Student: The target is a bacterial Immunity protein 35 domain-containing protein: MAEIASTETVLEGRWLSSGGTVHADDVALRIQRLIDHHLKFVASRDGGWAKLYRDPVDGRFWELSYPMSEMHGGGPPRLESISAAILRTRYGNAEV

The starting antibody Fv is: VH: QITLKESGPTLVKPTQTLTLTCTFSGFSLSTSKHGISWIRQPPGKALEWLASILLEVLKLYNPSLKSRLTVTKDTSKNQVVLTMTNMDPVDTATYYCARDYAFAFDYWGQGTLVTVSS VL: DIQMTQSPSSLSTSVGDRVTITCRASQDIRKNLAWYQQKPGKAPKLLIYDATTLQSGVASRFSGSGSGTDFTFTISSLQPEDVATYFCQQDVNYPLTFGQGTKLEIK

The two are predicted to dock like this:
Amino acid sequence: MAEIASTETVLEGRWLSSGGTVHADDVALRIQRLIDHHLKFVASRDGGWAKLYRDPVDGRFWELSYPMSEMHGGGPPRLESISAAILRTRYGNAEV
Amino acid sequence: QITLKESGPTLVKPTQTLTLTCTFSGFSLSTSKHGISWIRQPPGKALEWLASILLEVLKLYNPSLKSRLTVTKDTSKNQVVLTMTNMDPVDTATYYCARDYAFAFDYWGQGTLVTVSS
Amino acid sequence: DIQMTQSPSSLSTSVGDRVTITCRASQDIRKNLAWYQQKPGKAPKLLIYDATTLQSGVASRFSGSGSGTDFTFTISSLQPEDVATYFCQQDVNYPLTFGQGTKLEIK
């Protein structure tokens, strides 16, 4: 059972505003569920602001990041599949 | 068909550097599903994870031993090399290499006992 | 680091008996737990992964259960060849960690 389709390469969460409050959108909630219940943590970088996960089903590596980190709470999450070339560049000094 | 085998010295003096080679066959480290890990077991004691190499490029080390460990892959061979510096008698153990599949170890080498003594 | 605590540390029982070994994780590991059998002088052998899934070629008398922090390994009817030490291992996060083992013997 694939929790993430093989054609999916980016999940980009957004904050939604309704009635003066801010809420996670469906994609941001899905990212959190994947991290909590499916993906396996591998390493982090950037003081923990970027985290590397592995999908145990297909072996793809996924990076969690916060592209709008200046927002309160770090902003909405982004989960992106990364290649071996990018893995080499970003995680040469990874922390466990 | 899938095999791993550890090779290297069986006796090392304190302060010396240990170099162990894991020779494997039947799978590739270039796929994203498999890795190679080094695990040791002191006589009569629990297994201890030392280091892993994933996708030939991502190297992870046990934080308690990180300053002493290096893992490398020879790009032209099915070999992974572990180097551990400043050996001490407490490092006496059987050293295993094992295939890492989704963080479990489905295939293991036979292990090699490394004794550290004067 | 996630600590894995097994109990009992040793167990002596009779052929045909049901054997139960427990493993506790220091934090929630979901179902990310493996069980290994290690016979004297041999490398560990993977029996169970994802807490409950039998590895290919493993006898059906072996089973695992649990999630979160508390896990159980069961041999439904002990056979003479099951004399070994059994280890749990969390497979959710690096650094990967193992229980100290349960030595199983026959009376």

Tutor: Every structure and outcome here comes from computational prediction, with nothing measured in a lab.

Student: Numbering each chain sequentially, heavy Phe103 rests against target Lys40, Val42 and Arg54. Does aspartate in its place help or harm binding?

Tutor: Neither, really, by prediction. Aspartate forms salt bridges with target Lys40 and Arg54, while light Asn32 loses its hydrogen bond to that lysine. The gains and losses may cancel.

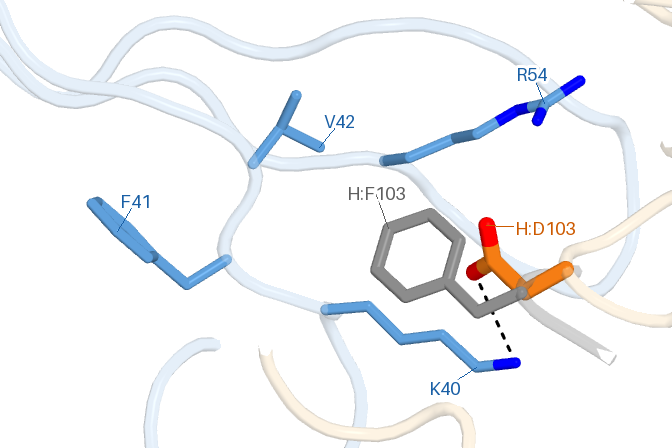
Aspartate (orange) in place of heavy Phe103 (gray), with target Lys40, Phe41, Val42 and Arg54 (blue). Only one of the repeated predictions is pictured each time, with dashes for its possible hydrogen bonds; the text follows the consensus of the predictions, so the two can differ.

Student: Light Pro95 grazes target Val96. What happens to affinity with leucine in its place?

Tutor: Predicted affinity holds steady. Leucine finds no lasting contact, and the pose shifts, apparently trading heavy-chain contacts for light-chain ones.

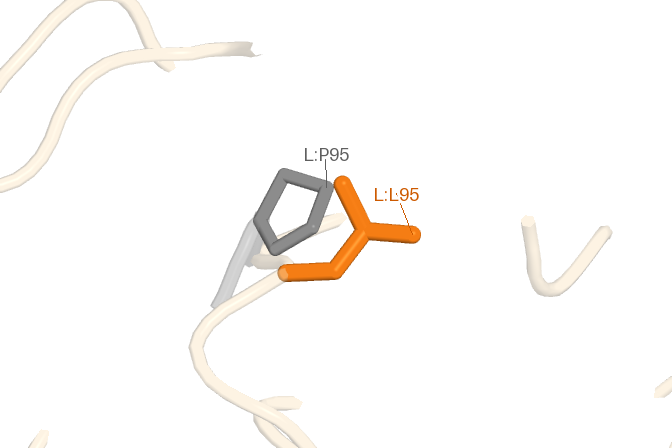
Leucine in place of light Pro95, with the old binder laid onto the new pose.

Student: Heavy His34 hardly reaches target Arg54. Is tyrosine in its place expected to enhance or reduce affinity?

Tutor: Neither is expected. Tyrosine also only brushes that arginine, so the larger ring seems to add little.

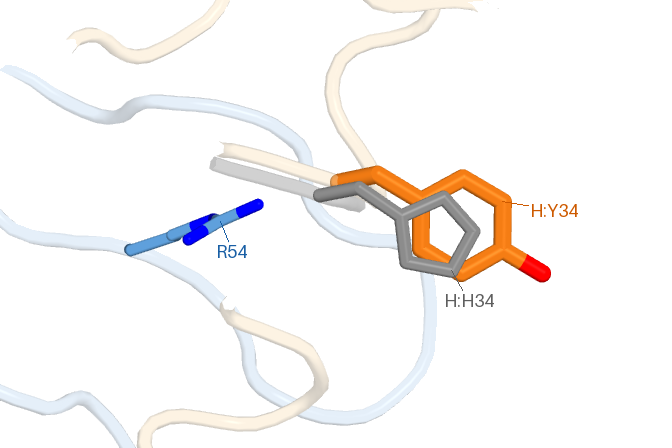
Tyrosine in place of heavy His34, with target Arg54.

Student: Light Asn93 just skims target Phe41. Tell me plainly whether serine in its place helps or harms.

Tutor: It helps predicted binding greatly, and this design becomes the reference. Serine settles against target Phe41, and light Val92 gains a backbone-to-backbone hydrogen bond with that residue. Heavy Trp49 and Lys66 also pick up target Val96 and Ala94, respectively. A smaller side chain probably lets the backbones draw together.

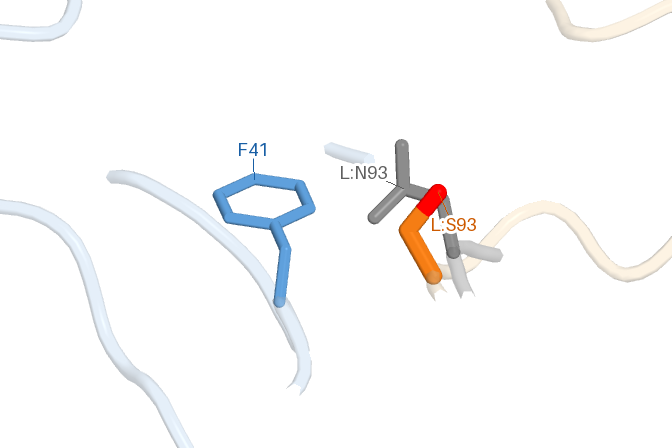
Serine in place of light Asn93, with target Phe41.

Student: How does affinity respond to leucine in place of that light Ser93, which lies against target Phe41?

Tutor: Predicted affinity falls sharply. Leucine still touches Phe41, but the backbone hydrogen bonds from light Asp91 and Val92 to target Lys40 and Phe41 disappear. Its bulk may hold the loop off the target's strand.

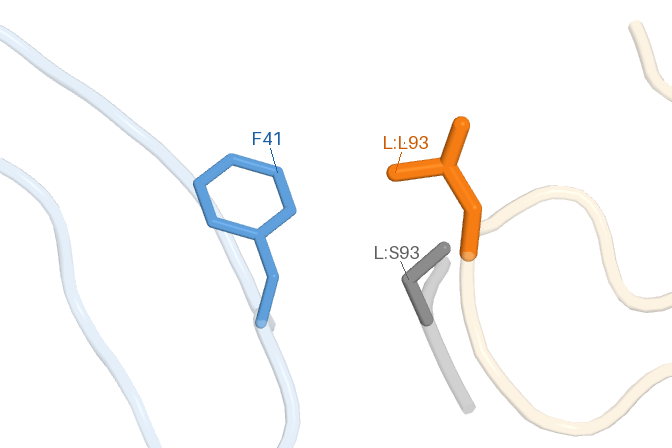
Leucine in place of light Ser93, with target Phe41.

Student: Light Arg30 touches target His37 and hydrogen-bonds to the backbone of target Ile35, Asp36, His38 and Leu39. Should lysine in its place enhance or reduce affinity?

Tutor: It is expected to reduce it greatly. Lysine keeps only the bond to Asp36. The charge is the same, but its single amino group likely cannot replace arginine's broad array of hydrogen-bond donors.

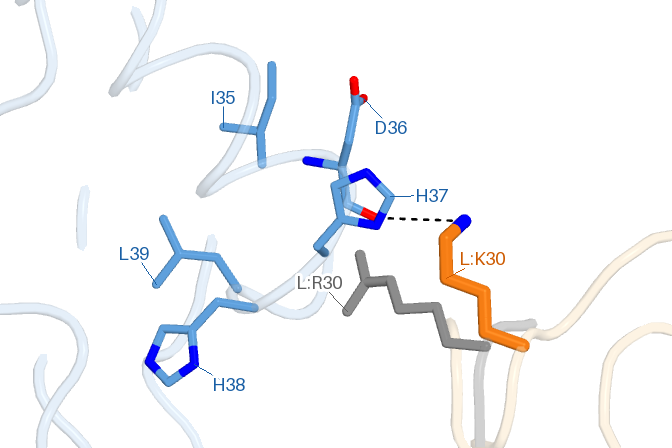
Lysine in place of light Arg30, with target Ile35 through Leu39.

Student: Heavy Val57 leans on target Arg88. Does tryptophan in its place help or harm?

Tutor: It harms modelled binding badly. Tryptophan reaches target Leu87, Arg88, Tyr91 and Gly92, but heavy Leu54 loses target Phe61 and heavy Trp49 loses target Val96. Accommodating the ring seems to unseat other packing.

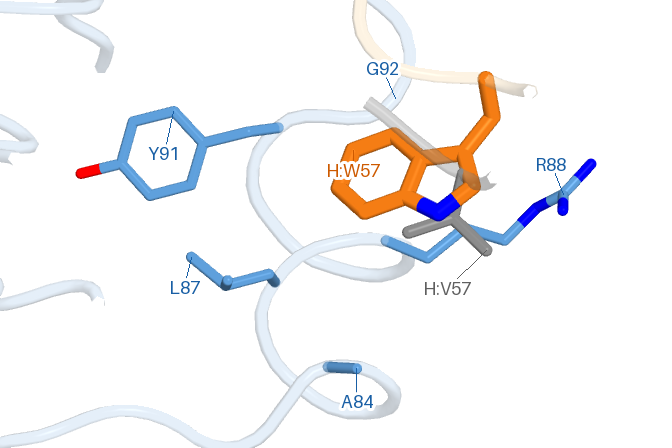
Tryptophan in place of heavy Val57, with target Leu87, Arg88, Tyr91 and Gly92.

Student: In the reference, heavy Phe103 contacts target Lys40, Phe41, Val42 and Arg54. What happens with tryptophan in its place?

Tutor: Computed affinity falls. Tryptophan exchanges that packing for a hydrogen bond to the Phe41 backbone, and heavy Leu58 comes off target Phe61. The space is probably too tight for it.

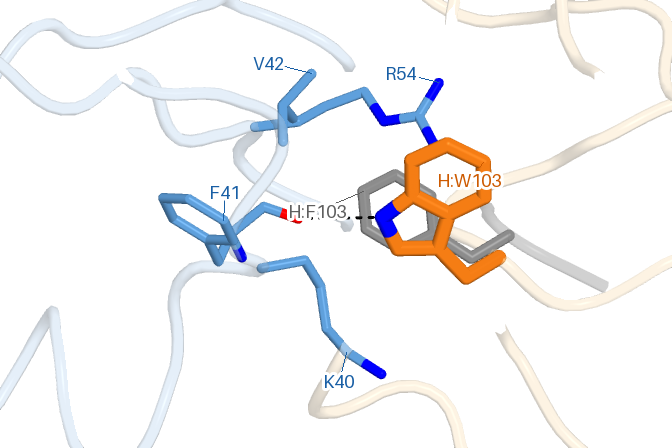
Tryptophan in place of heavy Phe103, with target Lys40, Phe41, Val42 and Arg54.

Student: And is glycine in place of the same heavy Phe103 expected to be enhancing or reducing?

Tutor: It is expected to enhance affinity, and it joins light Ser93 in the reference. Glycine makes no steady target contact, so contacts don't explain the gain. Relief of crowding would fit tryptophan's loss, and aspartate's earlier tie could reflect smaller size offset by the cost of burying a charge.

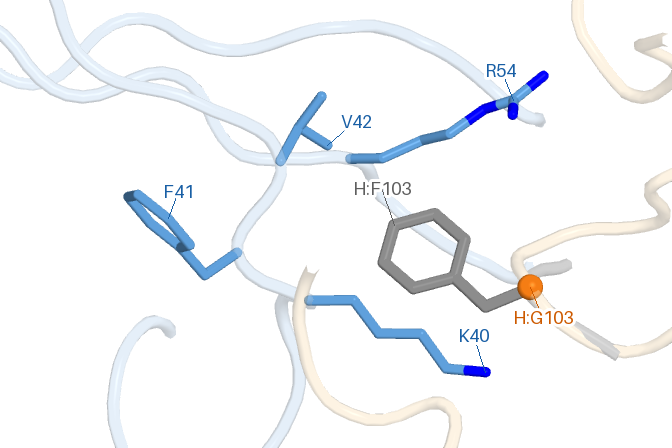
Glycine in place of heavy Phe103, with target Lys40, Phe41, Val42 and Arg54.

Student: Heavy Ala102 hydrogen-bonds through its backbone to target Lys40. Does leucine in its place help or harm?

Tutor: It is predicted to help, and the reference takes on this swap too. Leucine keeps the bond and adds packing against target Arg54 and Pro56. Covering their nonpolar portions probably outweighs the loss of light Asn32's bond to target Lys40.

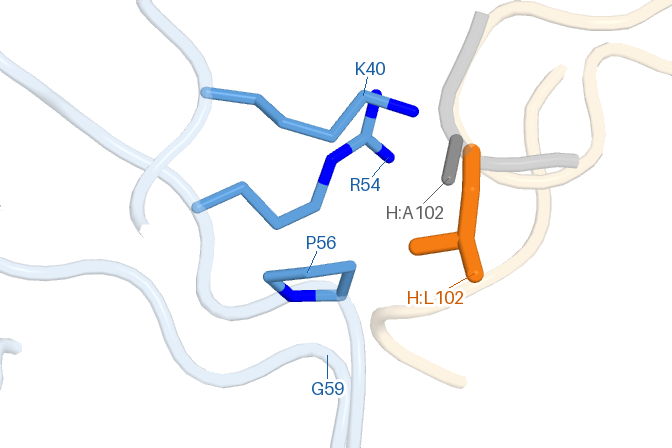
Leucine in place of heavy Ala102, with target Lys40, Arg54, Pro56 and Gly59.

Student: Light Val92 pairs backbones with target Phe41. What does lysine in its place do to affinity?

Tutor: Modelled affinity stays about level. The hydrogen bond persists, presumably because it needs no side-chain atoms.

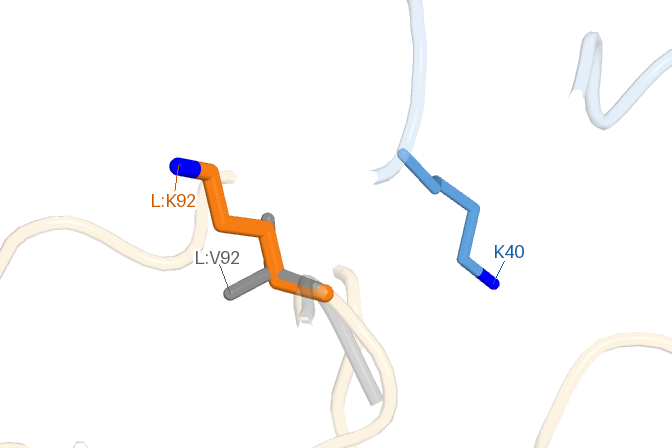
Lysine in place of light Val92, with target Lys40.

Student: Heavy Ser32 hydrogen-bonds with target Arg54 and Gly59 and lies against Gly59 and Phe61. Would phenylalanine in its place enhance or reduce affinity?

Tutor: It is expected to do neither. The backbone bond to Arg54 survives, and added packing on target Arg60 may offset the lost bond to Gly59.

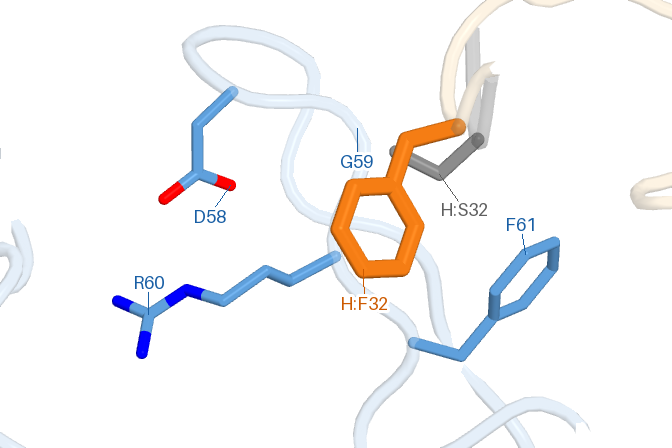
Phenylalanine in place of heavy Ser32, with target Asp58 through Phe61.

Student: Heavy Leu60 sits against target Val42 and Val96. Is glutamate in its place helpful or harmful?

Tutor: Very harmful, by prediction. No reliable pose emerges, so its contacts are unknown. A charge is probably unwelcome against two hydrophobic valines.

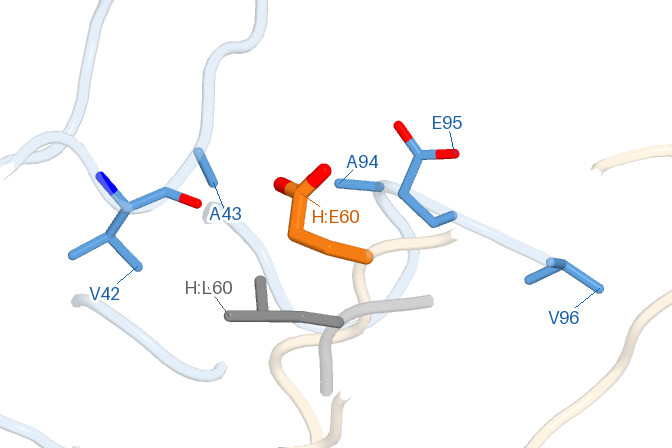
Glutamate in place of heavy Leu60, with target Val42, Ala43 and Ala94 through Val96.

Student: Light Pro95 now rests on target Val96. Where does affinity go with tryptophan in its place?

Tutor: Predicted affinity drops. Tryptophan only grazes the valine. Leucine's earlier tie comes in a design where proline hardly makes this contact, so there may now be more to lose.

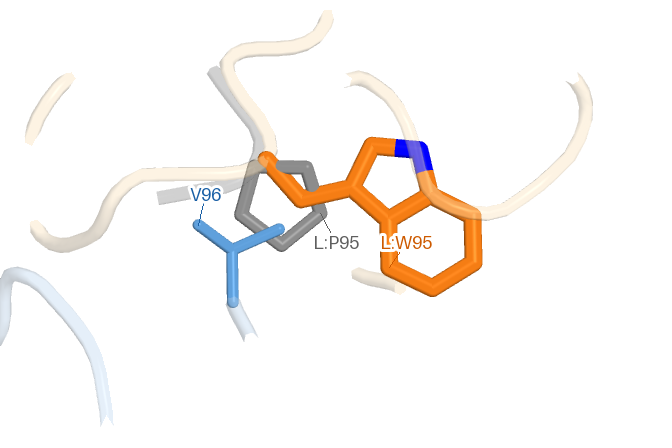
Tryptophan in place of light Pro95, with target Val96.

Student: Heavy Lys33 bonds to the backbone of target Val57 and touches target Asp58. Is arginine in its place likely to be enhancing or reducing?

Tutor: Neither, in the prediction. Arginine makes the same contacts, suggesting that either long, positive side chain serves.

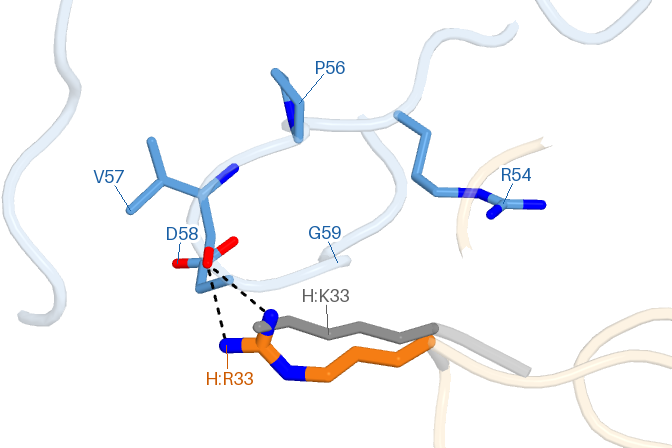
Arginine in place of heavy Lys33, with target Arg54 and Pro56 through Gly59.

Student: Light Ser93 still meets target Phe41. Does tryptophan in its place help or harm?

Tutor: It harms computed binding. Tryptophan keeps that contact, but heavy Trp49 loses target Val96. As with asparagine and leucine, a side chain larger than serine seems to fit less well.

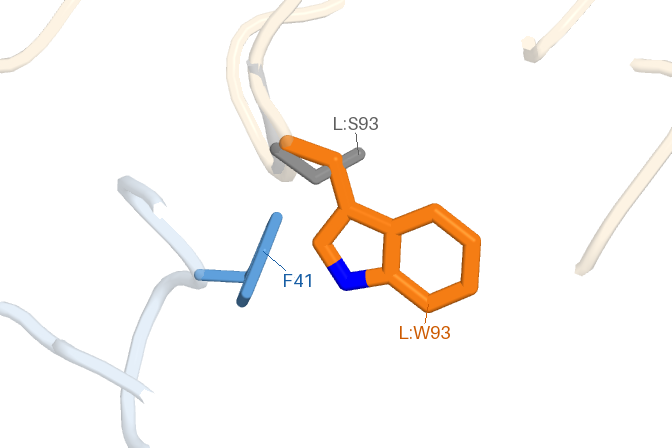
Tryptophan in place of light Ser93, with target Phe41.

Student: Heavy Leu54 presses on target Phe61. What happens to affinity with glycine in its place?

Tutor: Predicted affinity falls steeply, and the pose becomes uncertain. Glycine likely removes hydrophobic cover from the ring and may loosen the loop.

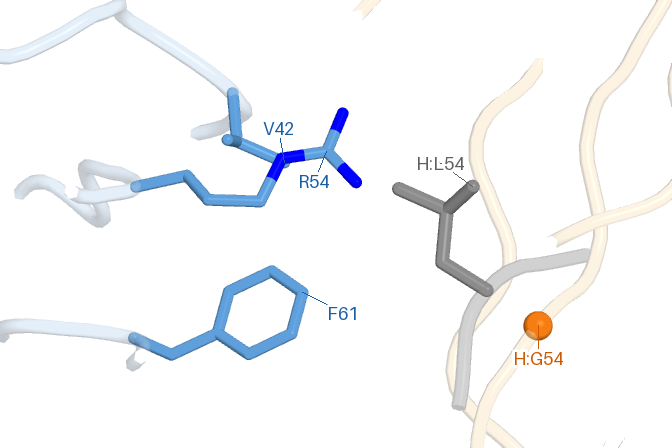
Glycine in place of heavy Leu54, laid onto the earlier design's pose, with target Val42, Arg54 and Phe61.

Student: Which design ranks highest overall?

Tutor: The one with serine in place of light Asn93, glycine in place of heavy Phe103 and leucine in place of heavy Ala102. It is predicted to bind far better than the start, with a confidently modelled interface.

Its sequence is: VH: QITLKESGPTLVKPTQTLTLTCTFSGFSLSTSKHGISWIRQPPGKALEWLASILLEVLKLYNPSLKSRLTVTKDTSKNQVVLTMTNMDPVDTATYYCARDYLGAFDYWGQGTLVTVSS VL: DIQMTQSPSSLSTSVGDRVTITCRASQDIRKNLAWYQQKPGKAPKLLIYDATTLQSGVASRFSGSGSGTDFTFTISSLQPEDVATYFCQQDVSYPLTFGQGTKLEIK

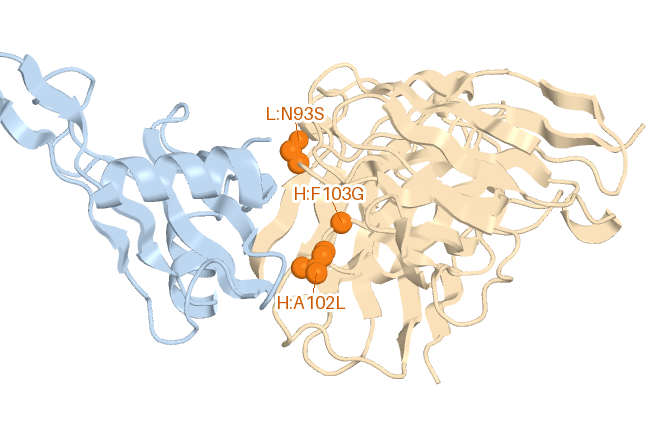
The final complex, with the target pale blue, the binder pale orange and side chains that differ from the start as orange spheres.

Student: What does this target want from a binder?

Tutor: The predictions favor a close approach to the target strand from Lys40 to Val42. Light Asp91 supplies a salt bridge to Lys40, light Val92 and Tyr94 pair backbones with Phe41, and a small serine at light 93 appears to make room. Nearby, arginine is preferred at light 30, where it bonds to the target's backbone.

On the heavy chain, they favor hydrophobic leucines: at 54 against target Phe61, at 60 against target Val42 and Val96, and at 102 against target Arg54 and Pro56, with glycine beside it at 103. Heavy 32, 33 and 34 and light 92 tolerate the swaps tried.

They argue against tryptophan at heavy 57, heavy 103 or light 95, bulk at light 93, lysine at light 30, a negative charge at heavy 60, and stripping the side chain from heavy 54.